# Reading a minibinder interface on a GmrSD domain

The surface this binder covers is a patchwork of helices and loops, where aromatic rings and leucines lie among polar and charged side chains. It belongs to a bacterial GmrSD restriction endonuclease N-terminal domain-containing protein.

Target sequence: MSKVINIEDALKQCKIEVININAKDLLMPEYQNLNKYFNDERKWTTKQKNNFIESLFFGLFVQQLFIYEPNKQESFIIDGYNRIQTIKEFLNDEFPLEGLSKFNWQYNGKVFSRLNESLKYHLKHYPIIINKIKRKTSDDNLKALYINFNS

Starting binder sequence: SEEARITLDFLQHVQQAIRRLRKSKSPKDQRLAKIAQKNLKKNARQAIKKFGPSKGFKKLLKE

This is the structural model for those sequences.
């Protein structure tokens, strides 16, 4: 039986480090092999991935990412797996844009490296906020934390 | 500067996309156009602060 926990108490028991990075920094080794901590996110379809990339062109808000580091040896994705994977895959030319109707339909069929200079620069330098939870934390507290920060 | 040129080019791509959204009958597209326009003007003002005014950046603020 899980306990309902006060979010204020959960925040006091956790150690959260907030990091600001550029989207290109997700290609660094520390982000390459992160596994999901909860197995509750459905993989995005190609349409969802393209919608996300299109939203970055319009400068829309990207919800903060949550990474759980209970110790120096372990690192897990609590929230943001699809966003991290989509950025990594697109920046690595792993899928072309398709089904874009709003930003620039002329880019449909192009992978990241075939975009013009200004679009590539914008995406690589897109600001990403990561919340690192740096202390062993219960599953209920982890969920409470990322729900509270994403509201 | 080169960064100013890159920035202006990107913002012009966004402006062109906003113009296409305004031609759409979709209420969702109209809402996106409004949000994107606010972001475009914010980014143009930030670019003017960083790089100085230019015809290109000022033109983005006309709407």
């Amino acid at each position: 039986m899980s306990k309902v926990i006060n979010i204020e108490d959960a925040l006091k028991q956790c150690k959260i480090e907030v990091i600001n990075i550029n989207a290109k920094d997700l290609l660094m080794p520390e982000y390459q092999n992160l596994n999901k901590y909860f197995n509750d996110e459905r993989k995005w379809t190609t349409k969802q991935k393209n919608n996300f990339i299109e939203s970055l062109f319009f400068g829309l808000f990207v919800q903060q990412l949550f990474i759980y580091e209970p110790n120096k040896q372990e690192s897990f994705i609590i929230d943001g797996y699809n966003r991290i994977q989509t950025i990594k895959e697109f920046l690595n030319d792993e899928f072309p844009l398709e089904g874009l109707s709003k930003f620039n339909w002329q880019y449909n069929g192009k992978v990241f490296s075939r975009l013009n200079e200004s679009l590539k620069y914008h995406l690589k330098h897109y600001p990403i906020i990561i919340n690192k939870i740096k202390r062993k934390t219960s599953d209920d507290n982890l969920k409470a934390l990322y729900i509270n920060f994403n509201s | 500067s080169e960064e100013a040129r890159i920035t202006l080019d990107f913002l012009q791509h966004v402006q062109q996309a906003i113009r296409r959204l305004r031609k759409s009958k979709s209420p969702k597209d109209q809402r996106l156009a409004k949000i994107a326009q606010k972001n475009l003007k914010k980014n143009a003002r930030q670019a003017i602060k960083k790089f100085g005014p230019s015809k290109g950046f000022k033109k983005l603020l006309k709407e």

The 63-residue minibinder meets this surface with its first two helices. All structures and binding effects here are computed estimates that experiments would have to confirm. Mutations are always in the binder, and each variant is built on and compared with the working design, the best so far.

## 1. I6L + H13I

Binder I6 packs against target E117, S118 and Y121, while H13 hydrogen-bonds to target Y107 and N116 and touches L119. Does I6L + H13I improve predicted binding, or is it a liability?

It improves predicted binding and becomes the working design. L6 keeps the same partners, and I13 trades hydrogen bonds for packing on target F103 and L119, a nonpolar setting that plausibly suits it. Near target E117, both a repulsion from binder E2 and a salt bridge from R5 disappear. Neither mutation can claim the gain alone.

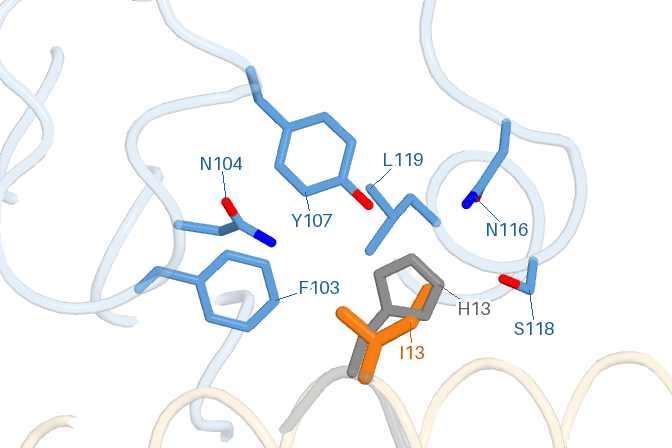
H13I near target F103, Y107 and L119, with the old side chain gray, the new one orange and target residues blue. Only one of the repeated predictions is pictured each time, with dashes for its possible hydrogen bonds; only those that persist from model to model count as bonds in the text.

## 2. L6T + F10D

Binder L6 rests on target E117, S118 and Y121, and F10 on target F57, S118, L119 and H122. Would this variant, if ordered, be expected to bind better or worse?

Far worse, and no reliable pose emerges. Both mutations remove nonpolar surface, and aspartate probably pays heavily for shedding water in the ring's place.

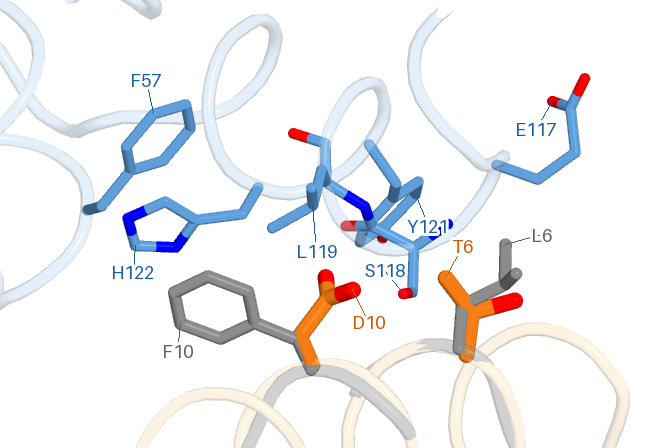
L6T + F10D laid onto the earlier pose, near target F57, Y121 and H122.

## 3. L6Y + I13N

Binder L6 lies along target E117, S118 and Y121, and I13 contacts target F103 and L119. Does this pair improve modelled complementarity?

No, predicted binding worsens. Y6 keeps leucine's partners, but N13 only grazes target F103 and S118. The lost nonpolar packing may outweigh a regained hydrogen bond from binder D9 to target S118.

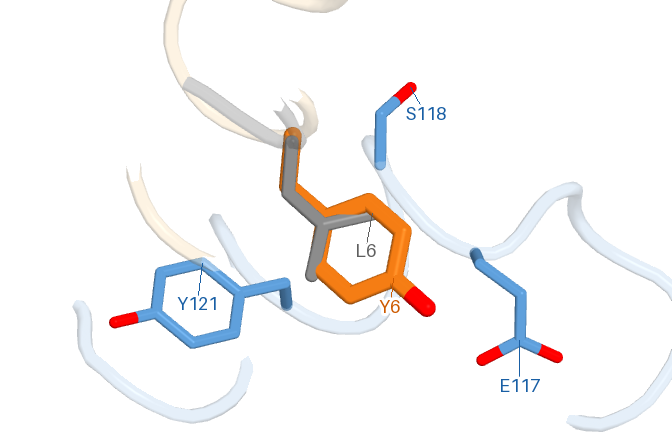
L6Y beside target E117, S118 and Y121.

## 4. I13S + A17S

Binder I13 packs on target F103 and L119, and A17 on target F58 and F103. Is this variant likely to gain or lose affinity?

It is predicted to lose affinity. S17 keeps its packing and adds a hydrogen bond to the target F103 backbone, but S13 hardly reaches that residue. The extra bond apparently cannot compensate for a small, polar residue at 13.

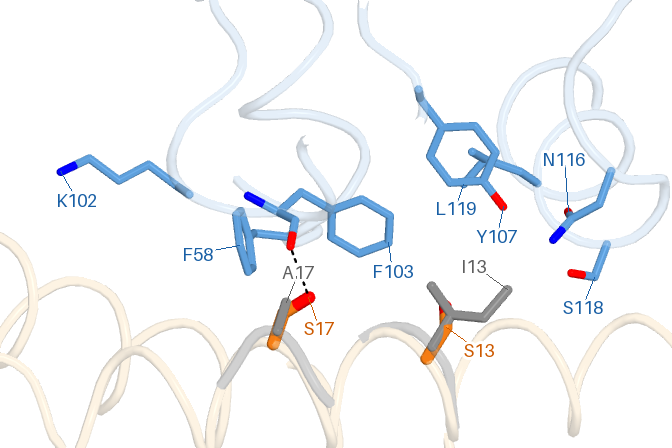
I13S + A17S near target F58, F103 and L119.

## 5. L6F + F10L

Binder L6 touches target E117, S118 and Y121, and F10 touches target F57, S118, L119 and H122. Is exchanging them a help or a liability?

It is a large predicted liability, leaving the binder's placement uncertain. The composition is unchanged, which suggests that the shape at each position matters beyond overall hydrophobicity.

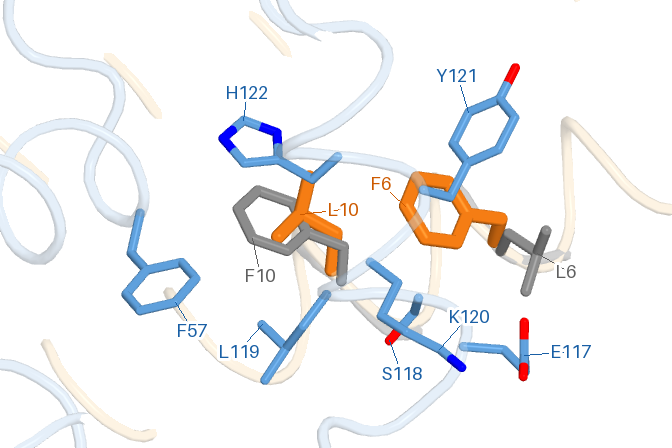
L6F + F10L laid onto the earlier pose, near target F57, Y121 and H122.

## 6. L6I + F10H

Binder L6 sits against target E117, S118 and Y121, while the F10 ring spans target F57, S118, L119 and H122. Should this variant bind better or worse than the working design?

Far worse, by prediction. I6 keeps the same neighbors. H10 hydrogen-bonds to target H122 and the F57 backbone but no longer packs on F57, S118 or L119. That loss may be the cost, along with binder L32 leaving target L60.

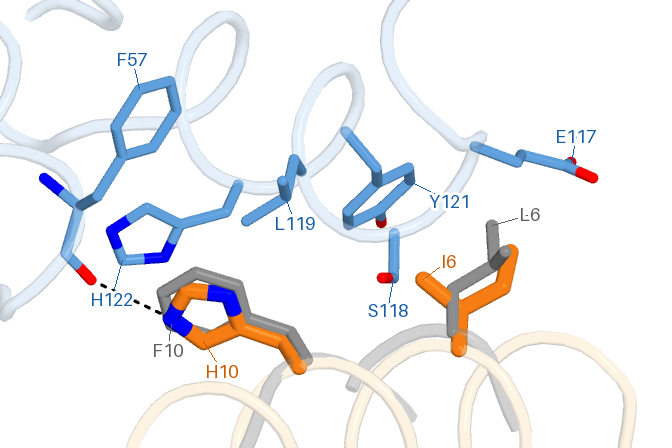
L6I + F10H near target F57, L119, Y121 and H122.

## 7. L6F + L21A

Binder L6 meets target E117, S118 and Y121, and L21, farther along helix 1, meets target F58 and K102. Does the modelled fit improve?

No, predicted binding falls sharply, with no dependable pose. Alanine may leave a gap over target F58, though L6F, also present in variant 5, could be responsible.

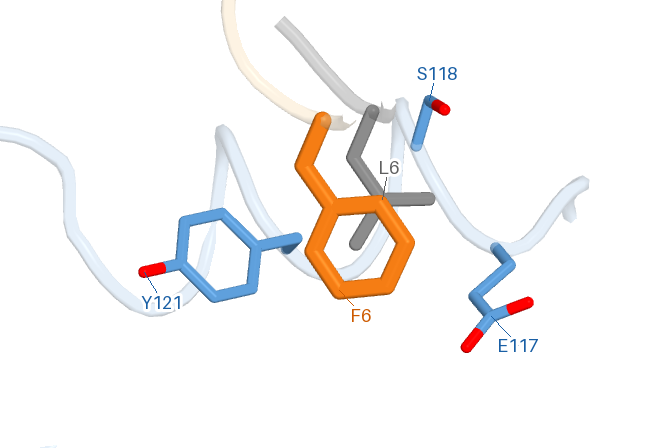
L6F beside target E117, S118 and Y121.

## 8. V14W + L21W

Binder V14 packs on target F103, and L21 on target F58 and K102. Are two tryptophans likely to raise or lower affinity?

They are predicted to lower it greatly, and the model finds no convincing complex. These large rings may crowd a region already filled by the target's phenylalanines.

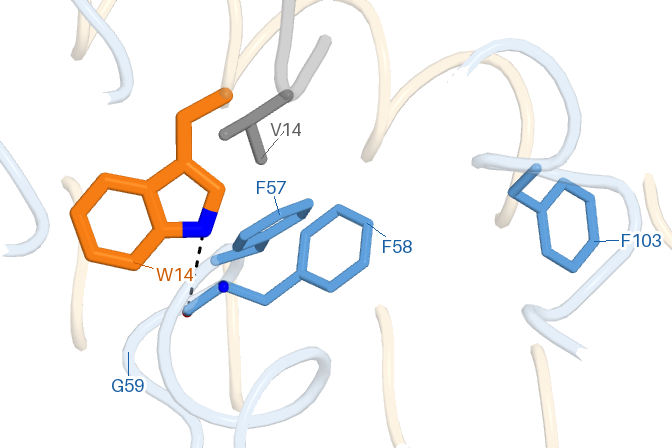
V14W near target F57, F58, G59 and F103.

## 9. T7V + D9E

Binder T7 only brushes target Y121, and D9 only brushes target S118. Does T7V + D9E help binding or hinder it?

It helps predicted binding and becomes the working design. V7 now packs on Y121 and E9 on S118. A methyl in place of a hydroxyl plausibly suits the ring, while glutamate reaches farther than aspartate. The pair wins even though binder I13 loses target L119 and binder N39 loses its hydrogen bond to the target F58 backbone.

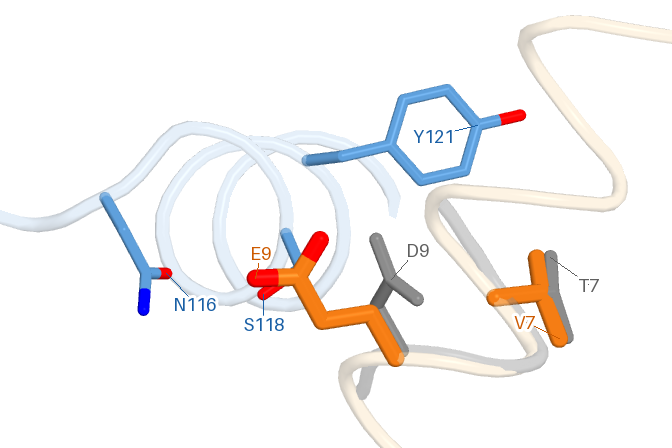
T7V + D9E beside target N116, S118 and Y121.

## 10. E9N + L32D

Binder E9 leans on target S118, and L32, in helix 2, covers target F58, L60 and K102. Would ordering this variant be expected to yield a stronger or weaker binder?

A much weaker one is predicted. N9 still packs on S118, but D32 keeps only a glancing touch on L60. A short, charged side chain is probably a poor cover for this nonpolar patch.

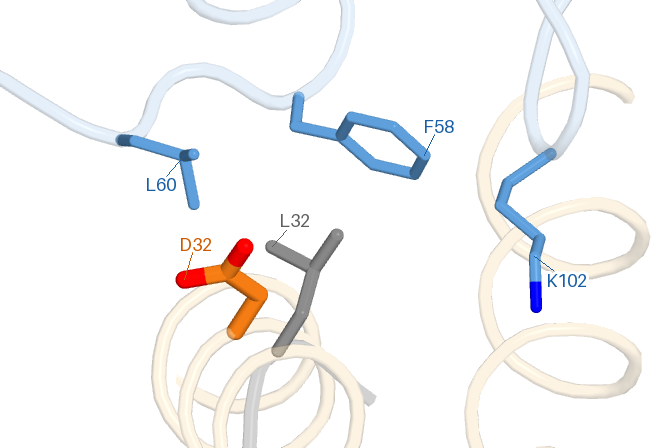
L32D near target F58, L60 and K102.

## 11. F10A + K58L

Binder F10 contacts target F57, S118, L119 and H122, while binder K58, in helix 3, has no lasting target contact. Does modelled complementarity improve?

No, predicted binding worsens. A10 reaches only S118 and H122, and binder L58 stays off the interface, so the missing ring is the likelier cause. Binder I13 and V14 gain packing on target L119 and F58, respectively, perhaps softening the loss.

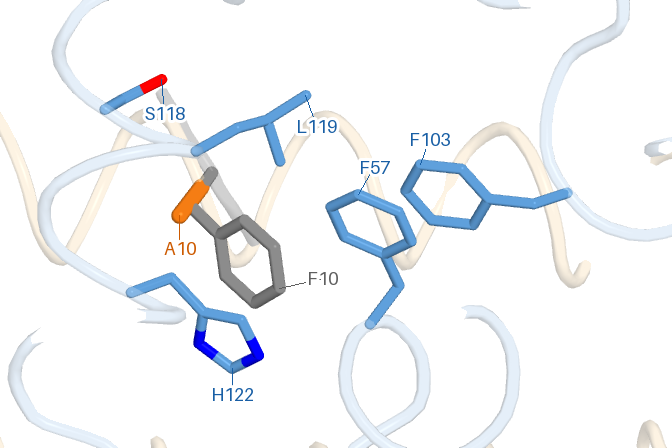
F10A near target F57, S118, L119 and H122.

## 12. E9V + I13V

Binder E9 packs on target S118, and I13 on target F103. Is affinity likely to rise or fall with two valines?

It is predicted to fall steeply, and no pose can be trusted. Both side chains are shorter, and valine favors helices less than glutamate does, so reach or helix stability may suffer.

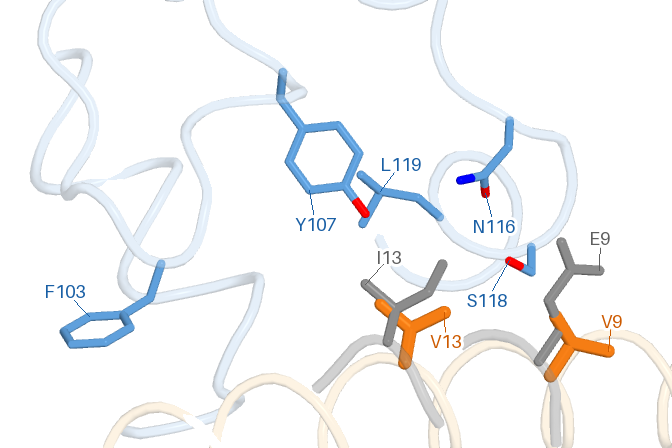
E9V + I13V near target F103, S118 and L119.

## 13. F10R + N39S

Binder F10 packs on target F57, S118, L119 and H122, and N39 hydrogen-bonds to the target G59 backbone. Is this pair an improvement or a liability?

Neither; it is predicted to be about neutral, and the working design stays. S39 preserves the G59 bond. R10 hydrogen-bonds to H122 and the F57 backbone, as histidine does, but also keeps packing on S118 and L119. Its long hydrocarbon stem may stand in for the ring.

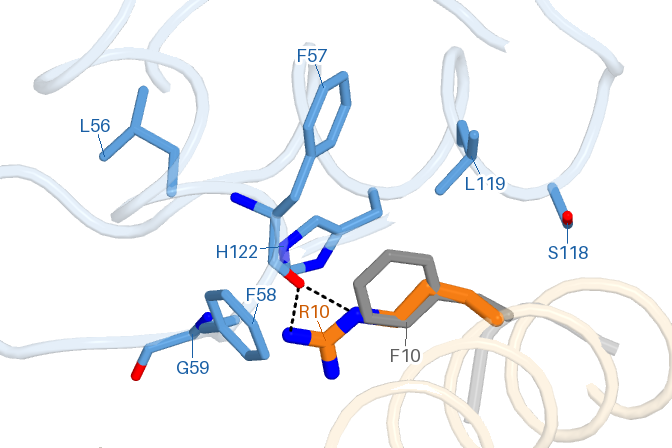
F10R near target F57, S118, L119 and H122.

## 14. L6I + R20H

Binder L6 contacts target E117, S118 and Y121, and R20 hydrogen-bonds to the target F103 backbone. Is this variant expected to bind better or worse?

Worse; predicted binding drops. I6 retains its partners, but H20 makes no lasting contact, probably because it is too short. Binder E2 also returns close to the like-charged target E117.

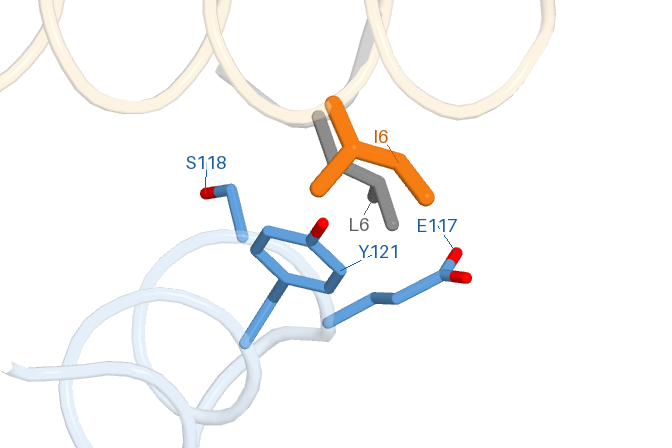
L6I beside target E117, S118 and Y121.

## 15. L32S + I35W

Binder L32 covers target F58, L60 and K102, while I35 just skims target L60. Does this pair improve the modelled fit?

No, predicted binding declines. S32 and W35 each only skim L60, and binder D29 stops packing on target K102. Added bulk at 35 apparently cannot replace the leucine at 32.

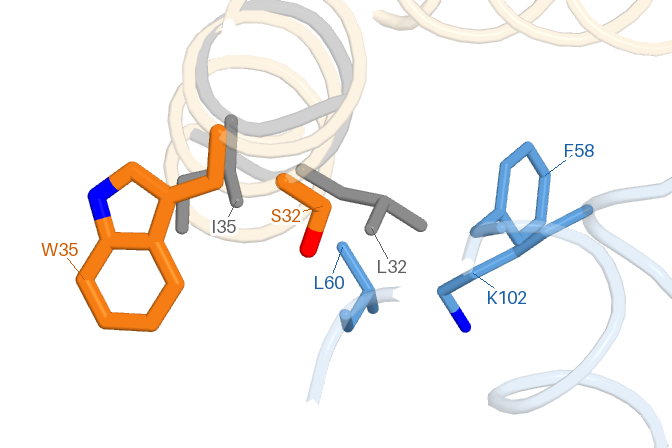
L32S + I35W near target F58, L60 and K102.

## 16. L6I + E9A

Binder L6 rests on target E117, S118 and Y121, with E9 also on S118. Is this variant likely to gain or lose affinity?

A large loss is predicted, without a well-defined pose. Alanine may be too short to support S118, but L6I clouds the attribution.

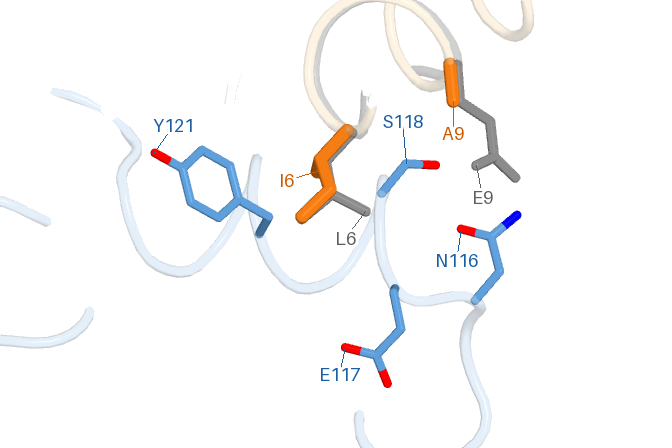
L6I + E9A near target N116, E117, S118 and Y121.

## 17. E3Q + F10L

Binder E3 packs on and hydrogen-bonds to target Y121, and F10 fits against target F57, S118, L119 and H122. Do these mutations help or harm?

They greatly harm predicted binding, and the placement is again unreliable. Variant 5 shares F10L, making leucine's shape a suspect, though the contacts do not explain why the variant with alanine there fares less badly.

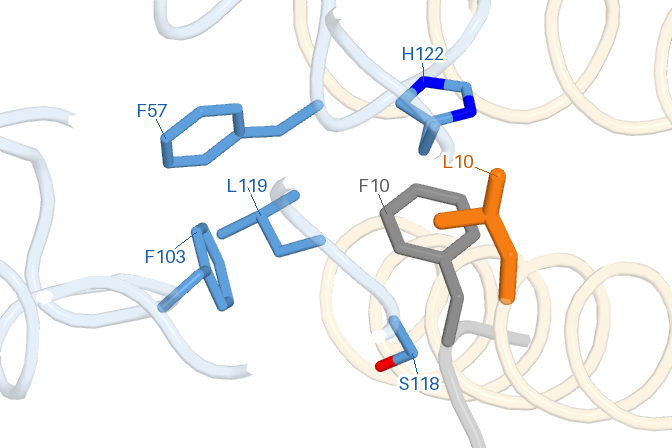
F10L near target F57, S118, L119 and H122.

## 18. L6I + R20K

Binder L6 packs on target E117, S118 and Y121, and R20 bonds to the target F103 backbone. Should this variant bind better or worse?

Far worse, according to the prediction. I6 loses E117, and K20 merely brushes target N104 and W105. Lysine keeps the charge but loses the backbone bond, suggesting that arginine's reach and hydrogen-bonding geometry matter.

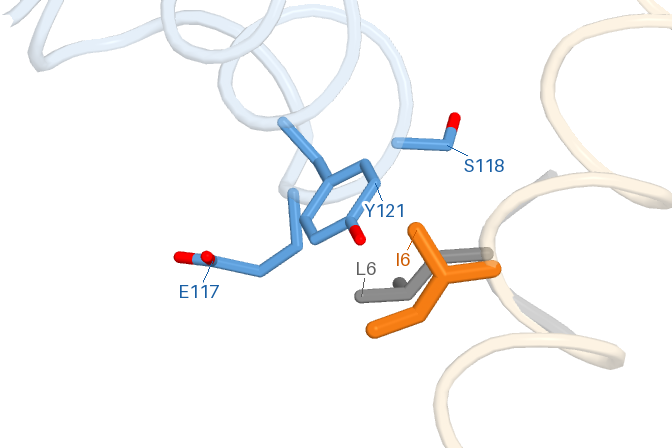
L6I beside target E117, S118 and Y121.

## What the predictions favor

The best design is variant 9, carrying I6L + T7V + D9E + H13I. It has a confidently modelled interface and is predicted to bind far better than the start.

Final binder sequence: SEEARLVLEFLQIVQQAIRRLRKSKSPKDQRLAKIAQKNLKKNARQAIKKFGPSKGFKKLLKE

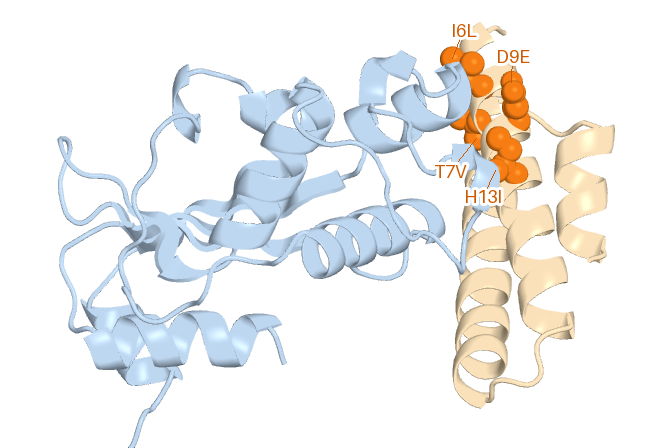
The final complex, with the target pale blue, the binder pale orange and side chains that differ from the start as orange spheres.

Because mutations come in pairs, each preference is an inference. Around target S118 and Y121, the predictions favor binder L6, V7 and E9, with E3 hydrogen-bonding to the tyrosine. Position 10 needs to span target S118, L119 and H122: phenylalanine does so, and arginine is tolerated alongside N39S.

Target F58, L60 and F103 favor nonpolar cover from binder I13, A17, L21, L32 and A36. Polar contacts complete the interface, with binder R20 and N39 bonding to the target backbone at F103 and G59, and binder D29 forming a salt bridge with target K102.

The predictions argue against short or polar residues at binder positions 13 and 32, paired tryptophans at 14 and 21, and aspartate, histidine, leucine or alanine at 10. Even conservative replacements of L6 or R20 deserve caution, and a new hydrogen bond should not be assumed to repay lost packing.